Side-chain preferences at a nanobody interface with NMDA receptor-regulated 1-like protein

The target is a eukaryotic NMDA receptor-regulated 1-like protein, possibly a single domain of it: MAASLPSKEANLFKLIVKSYETKQYKKGLKAADSILKKFPNHGETLSMKGLTLNCMDRKSEAYELVRQGLKNDLKSHVCWHVFGLLYRSDREYREAIKCYRNALKIDPDNIEILRDLSLLQVAY

The starting binder is a nanobody: EVQLVESGGGLVQPGRSLTLSCAASGFAVSTLNMGWYRQAPGKQRELVAAILKGDTTYADSVKGRFTISRDNAKNSIYLQMNSLRPEDTALYYCAARRPFSSIRYWGQGTQVTVSS

Co-folded model of the target and the binder:
Amino acid sequence: MAASLPSKEANLFKLIVKSYETKQYKKGLKAADSILKKFPNHGETLSMKGLTLNCMDRKSEAYELVRQGLKNDLKSHVCWHVFGLLYRSDREYREAIKCYRNALKIDPDNIEILRDLSLLQVAY
Amino acid sequence: EVQLVESGGGLVQPGRSLTLSCAASGFAVSTLNMGWYRQAPGKQRELVAAILKGDTTYADSVKGRFTISRDNAKNSIYLQMNSLRPEDTALYYCAARRPFSSIRYWGQGTQVTVSS
């Protein structure tokens, strides 16, 4: 069962996402670490921290966190989607597609993931 | 705190048009995955149309007939339904979700009935 975050930490999670989207990676890492102090096994936070670290070219750390996040929350489309994004950044397109398909099994109508999958299928 | 209120449903004849509206509060519609779902009696809820940052997707059964749009000033999304068919009869729901989120918010639904 995916753990729900209390309101304060849920708002910090939104900050991780916004920071990633605006390329404020250090800000996002601080928000992720604040959550992980109280909820060290929160799968989606681990995954988003890993995605942020990947954008900072800390790839080994990123994969470890994303694997850990998925292990802690196998039924999270967020964790699978992020894993696919890491594989895409490494040009591992077949593995990225597999991750996106697993994410879509959990959340079949997710427009974010559908777009990411279709772009790879057309190009690849 | 997130609230979605649908409106614009009704009884219409086949071939006619109808516009559904979904007013949002507690968040800006420009920042979310927004969409329309529908559920006919005895069937599973299905995605009709979705919008995120200008990207749209449509169910095959409505492509070319339905258009989703967003008005940031009114904090609302719309579904323009043209060339309505009896098979479009359903309860239509507005839904919203933040990117990278497992939490989805639903409205209460608005009924669309297409019949002679």
């Amino acid at each position: 069962m995916a753990a729900s975050l209390p309101s304060k930490e849920a708002n910090l999670f939104k900050l991780i996402v916004k920071s990633y989207e605006t390329k404020q990676y250090k800000k996002g890492l601080k928000a992720a670490d604040s959550i992980l102090k109280k909820f060290p096994n929160h799968g989606e936070t681990l995954s988003m921290k890993g995605l942020t670290l990947n954008c900072m070219d800390r790839k080994s750390e990123a994969y470890e966190l994303v694997r850990q996040g998925l292990k802690n929350d196998l039924k999270s489309h967020v964790c699978w989607h992020v894993f696919g994004l890491l594989y895409r950044s490494d040009r591992e397109y077949r593995e990225a597609i597999k991750c996106y398909r697993n994410a879509l099994k959990i959340d079949p109508d997710n427009i974010e993931i559908l777009r990411d999958l279709s772009l790879l299928q057309v190009a690849y | 705190e997130v609230q979605l209120v649908e409106s614009g449903g009704g009884l219409v004849q086949p071939g006619r048009s109808l516009t559904l509206s979904c007013a949002a509060s507690g968040f800006a519609v420009s920042t979310l995955n927004m969409g329309w779902y529908r559920q006919a009696p005895g069937k599973q809820r299905e995605l009709v149309a979705a919008i995120l940052k200008g990207d749209t997707t449509y169910a095959d059964s409505v492509k070319g007939r339905f258009t989703i749009s967003r008005d940031n000033a009114k904090n609302s999304i719309y579904l323009q339904m043209n060339s309505l068919r009896p098979e479009d009869t359903a309860l239509y729901y507005c839904a919203a979700r933040r990117p990278f989120s497992s939490i989805r918010y639903w409205g209460q639904g608005t009924q669309v009935t297409v019949s002679s």

The site is largely helical. The binder's Phe100, in CDR3, sits in a mostly hydrophobic pocket of target residues Val17, Tyr20, Met48, Leu51, Val78, His81, Val82 and Leu85. CDR1 and CDR2 gather around target Ile111, on a helix that also carries Glu112, Leu114 and Arg115, next to a loop bearing Asp107, Asp109 and Asn110. Numbering is sequential along each chain and follows no antibody scheme. All structures and changes in binding described here are computed predictions, not measurements. Each mutant is compared with the reference, the best binder up to that point.

The first mutant, p.Asp55Ser, removes a CDR2 salt bridge to target Arg115. Predicted binding is essentially unchanged. Serine only grazes the arginine, suggesting that the charge pair contributes little net benefit.

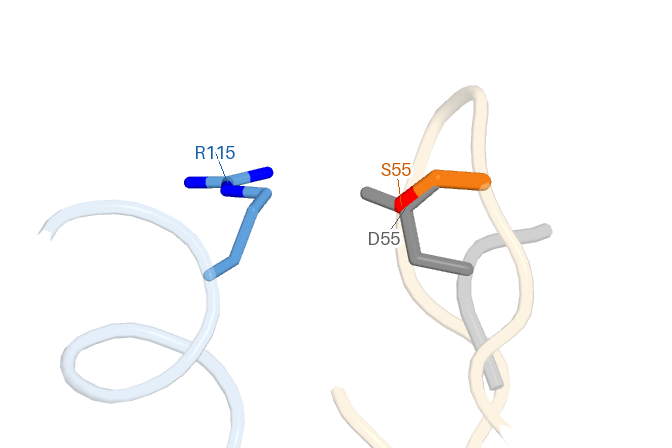
The p.Asp55Ser mutation beside target Arg115, with the old side chain gray, the new one orange and the target blue. In every panel, a dashed line is a polar contact in that particular model; the text goes by what most predictions agree on, which may be fewer bonds.

In p.Phe100Leu, leucine replaces the ring that occupies the pocket, at a position whose backbone hydrogen-bonds to target Glu112. This is predicted to diminish binding. The mutant cannot be placed reliably, so its contacts are unknown, but a smaller, branched side chain may fill the pocket less well.

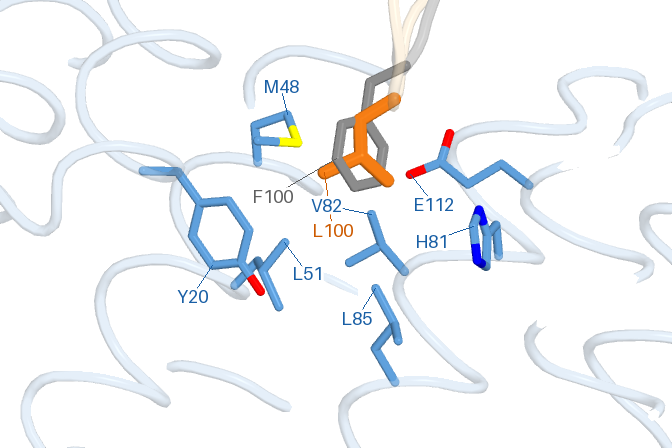
The p.Phe100Leu mutation among target residues including Tyr20, Met48, His81 and Leu85.

The mutation p.Asn33Tyr alters a CDR1 residue resting against target Ile111. Modelled binding stays about level. Tyrosine keeps that contact and hydrogen-bonds to target Glu112, but the binder's Leu52 leaves both residues for target Arg115, so gains and losses may cancel.

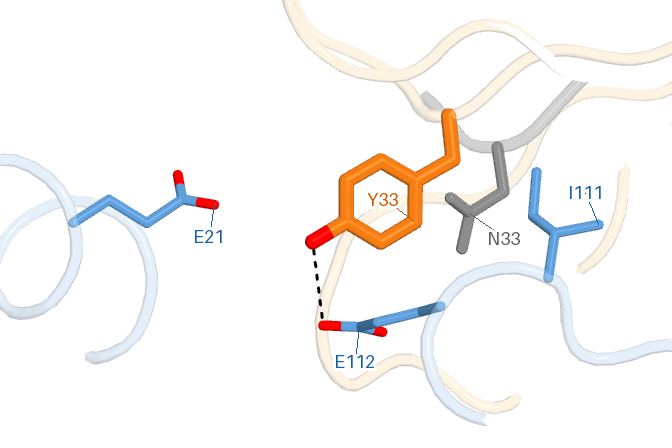
The p.Asn33Tyr mutation with target Glu21, Ile111 and Glu112.

In CDR2, p.Thr56Tyr replaces a threonine that only brushes target Ile111. It is predicted to boost binding, and the mutant becomes the reference. The tyrosine itself makes no lasting target contact. In the binder's framework, however, Tyr37 gains a hydrogen bond to the backbone of target Asp109, Arg45 forms a salt bridge with that aspartate, and Leu47 shifts from it to target Ile111. The benefit therefore seems indirect, perhaps arising from a change in how the nanobody sits.

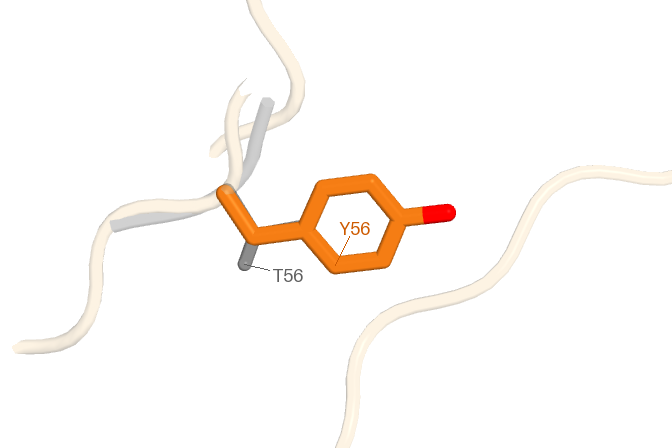
The p.Thr56Tyr mutation, with the old binder laid onto the new pose.

The mutant p.Phe100Tyr adds a hydroxyl to the ring in the target's pocket. The prediction shows no appreciable change in binding. Tyrosine retains most of the packing, though it loses target Val78 and the backbone bond to target Glu112. Either aromatic ring appears to suit the pocket, and the reference keeps phenylalanine.

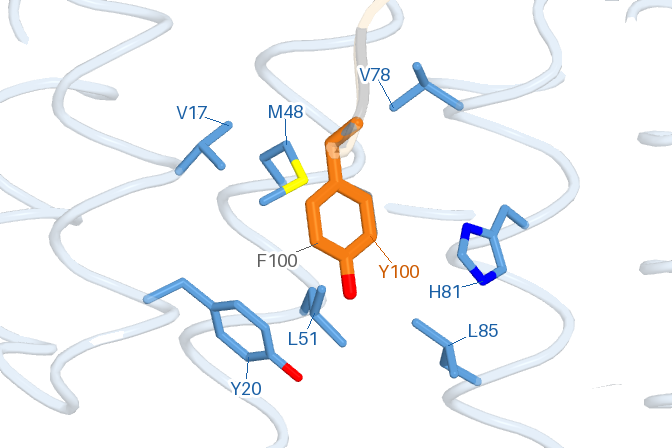
The p.Phe100Tyr mutation among target residues including Val17, Tyr20, Met48 and His81.

With p.Ala50Leu, a CDR2 methyl group lying against target Ile111 becomes a branched chain. Binding is predicted to diminish sharply. No dependable bound arrangement emerges, and a plausible reading is that there is no room for the extra bulk.

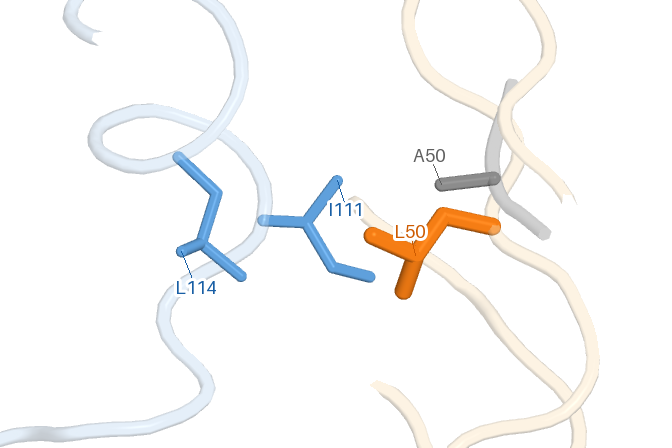
The p.Ala50Leu mutation with target Ile111 and Leu114.

The double mutant p.Ala50Tyr/p.Leu52Asn changes the same alanine together with a CDR2 leucine that, in the reference, contacts target Ile111, Glu112 and Arg115. The pair is predicted to diminish binding greatly, and the geometry of the complex is uncertain. Crowding at position 50 and lost hydrophobic contact at position 52 are both possible, but their effects cannot be separated.

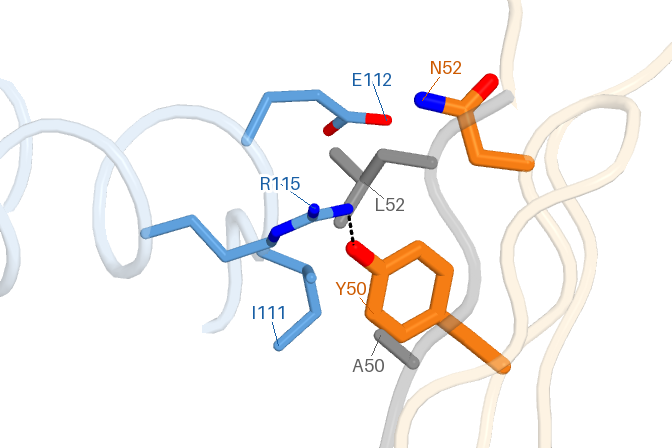
The p.Ala50Tyr/p.Leu52Asn mutations with target Ile111, Glu112 and Arg115.

Another pair, p.Thr57Ile/p.Arg97Gln, replaces a CDR2 threonine that scarcely reaches target Arg115 and a CDR3 arginine that forms a salt bridge with target Asp107 and leans on target Asn110. Together they are predicted to boost binding, and both enter the reference. The binder's Ile57 lies against target Arg115, while its Gln97 hydrogen-bonds to target Asn110 and the backbone of target Ile111. Better packing, new hydrogen bonds or both may outweigh the lost salt bridge, and neither mutation can be credited alone.

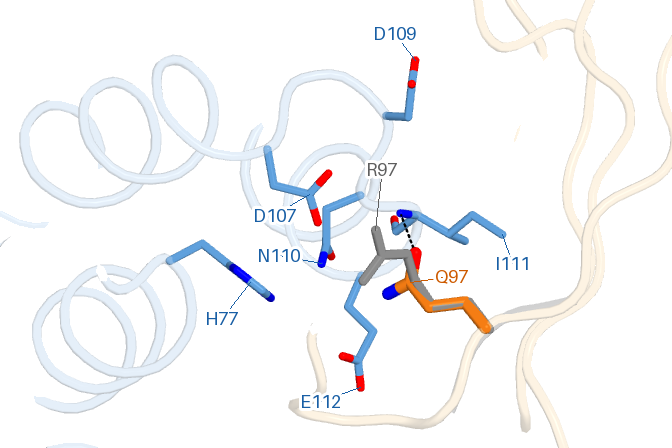
The p.Arg97Gln mutation among target residues including Asp107, Asn110 and Ile111.

In p.Phe100Lys, a flexible, charged chain takes the place of the pocket-filling ring. The expected effect is diminished binding. Lysine forms a salt bridge with target Glu112 but touches only Val17 and Met48 of the target's pocket, and the charge pair apparently cannot repay the lost packing.

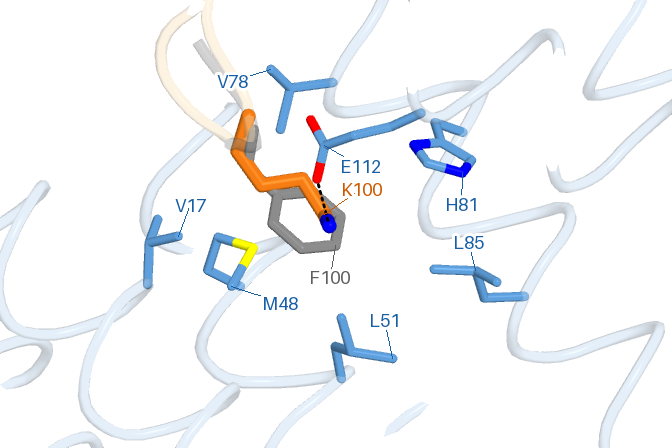
The p.Phe100Lys mutation among target residues including Val17, Met48 and Glu112.

The mutation p.Ile57Leu moves the branch point of a side chain resting on target Arg115. A boost in binding is predicted, and leucine is carried forward. It keeps the arginine contact and also reaches target Leu114, so its shape probably fits the nonpolar surface of this helix better.

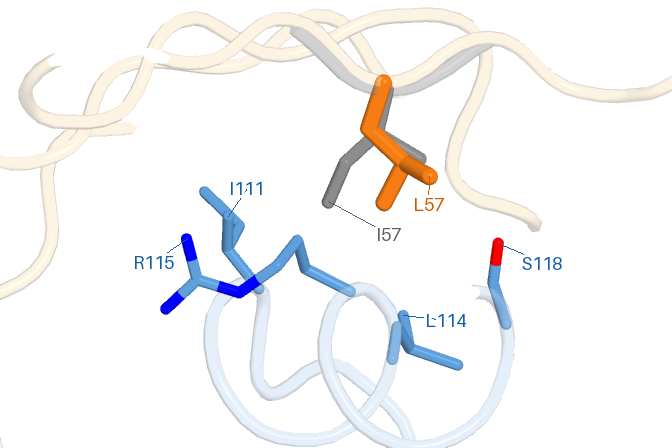
The p.Ile57Leu mutation with target Ile111, Leu114, Arg115 and Ser118.

The mutant p.Phe100Ser exchanges the ring in the pocket for a small polar group. This is predicted to diminish binding severely. Serine hydrogen-bonds to target Glu21 and keeps the backbone bond to target Glu112, but the pocket packing disappears, as does the bond from the binder's Ser101 to target His77. A vacated pocket would explain why the penalty is larger than with leucine or lysine.

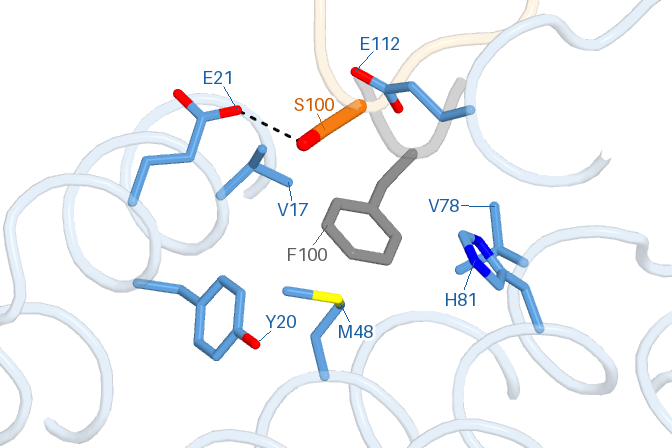
The p.Phe100Ser mutation among target residues including Tyr20, Glu21, His81 and Glu112.

With p.Gln97Tyr, a ring replaces the amide that bonds to target Asn110 and the target's Ile111 backbone. Computed binding diminishes steeply. Tyrosine contacts target Ile111 and hydrogen-bonds to the target backbone there and at Glu112, but gives up Asn110. Its bulk may be awkward here, although the contacts alone do not explain so large a loss.

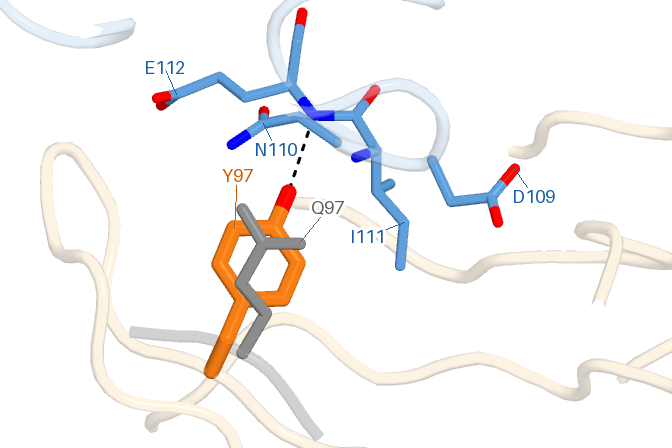
The p.Gln97Tyr mutation with target Asp109, Asn110, Ile111 and Glu112.

The same hydrogen-bonding glutamine becomes nonpolar in p.Gln97Leu. This is predicted to diminish binding, though less than tyrosine does. Leucine merely skims target Asn110 and Ile111, and the binder's Arg104 and Trp106 no longer lie against target Asp109. A side chain unable to hydrogen-bond seems poorly matched to this polar loop.

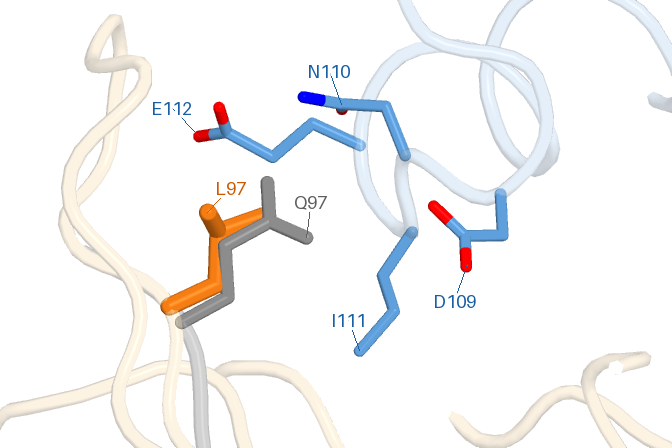
The p.Gln97Leu mutation with target Asp109, Asn110, Ile111 and Glu112.

The mutation p.Leu52Trp enlarges the CDR2 residue spanning target Ile111, Glu112 and Arg115. Greatly diminished binding is predicted. Of these partners tryptophan retains only Arg115, with which the binder's Leu57 loses contact. The indole is probably too large to settle where leucine does, and may disturb its neighbours.

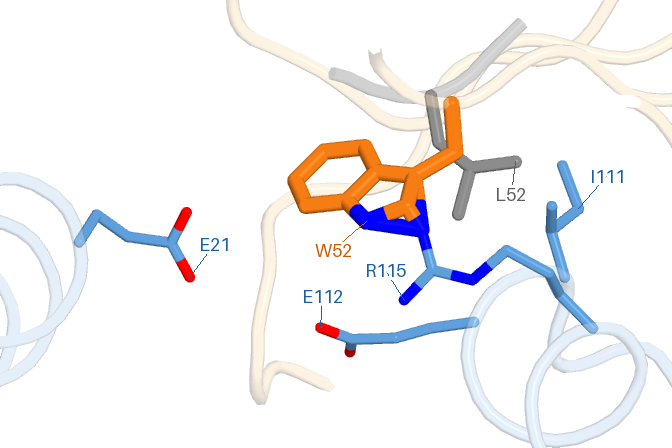
The p.Leu52Trp mutation with target Glu21, Ile111, Glu112 and Arg115.

In CDR1, p.Gly35Ala adds a methyl group to a glycine in marginal contact with target Ile111. It is predicted to diminish binding. Alanine makes fuller contact with that isoleucine, which does not account for the result. Tight space or a backbone preference for glycine might be responsible.

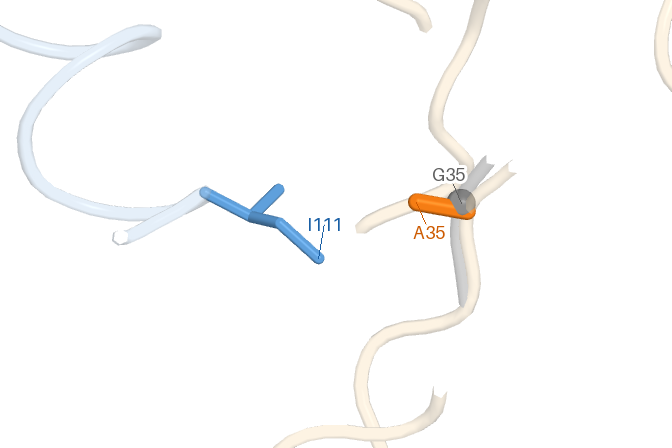
The p.Gly35Ala mutation beside target Ile111.

The mutant p.Arg98Gly removes a positive CDR3 side chain lying near the similarly charged target Lys14. Predicted binding hardly moves, and the reference stands. The repulsion is gone and the binder's Arg104 gains a salt bridge to target Asp109, but its Gln97 loses hold of target Asn110 and Ile111. These changes may offset each other.

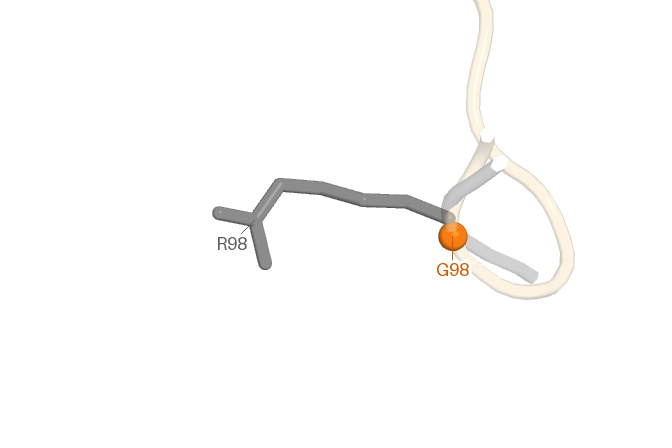
A close-up of the p.Arg98Gly mutation.

The best design overall is thus the p.Ile57Leu mutant, which differs from the start by p.Thr56Tyr/p.Thr57Leu/p.Arg97Gln. Together these mutations are predicted to boost binding greatly, and the interface is modelled with confidence.

Its sequence is: EVQLVESGGGLVQPGRSLTLSCAASGFAVSTLNMGWYRQAPGKQRELVAAILKGDYLYADSVKGRFTISRDNAKNSIYLQMNSLRPEDTALYYCAAQRPFSSIRYWGQGTQVTVSS

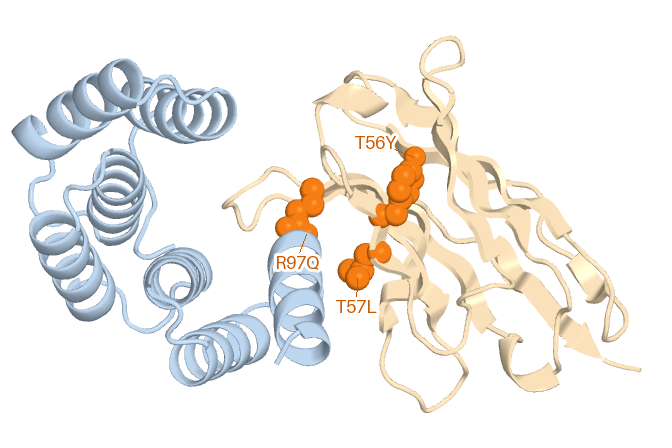
The final complex, with the target pale blue, the binder pale orange and side chains that differ from the start as orange spheres.

For this target, the predictions favor an aromatic ring, phenylalanine or tyrosine, at binder position 100, and disfavor leucine, lysine and especially serine in that pocket. Around target Ile111 they favor keeping the binder's Gly35 and Ala50 small and its Leu52 moderate in size, since added bulk fares poorly at each. At binder position 57, leucine is preferred to isoleucine against target Leu114 and Arg115.

Beside the target's polar loop, binder position 97 is better served by glutamine than by leucine or tyrosine, while the binder's Tyr37, Arg45, Arg104 and Trp106 surround target Asp109, though these positions are untested. Tyrosine is favored at binder position 56, apparently for an indirect effect. Binder positions 33, 55 and 98 each tolerate the one substitution tried, which suggests that predicted binding depends more on a filled pocket and a close, uncrowded fit than on the peripheral polar contacts examined here.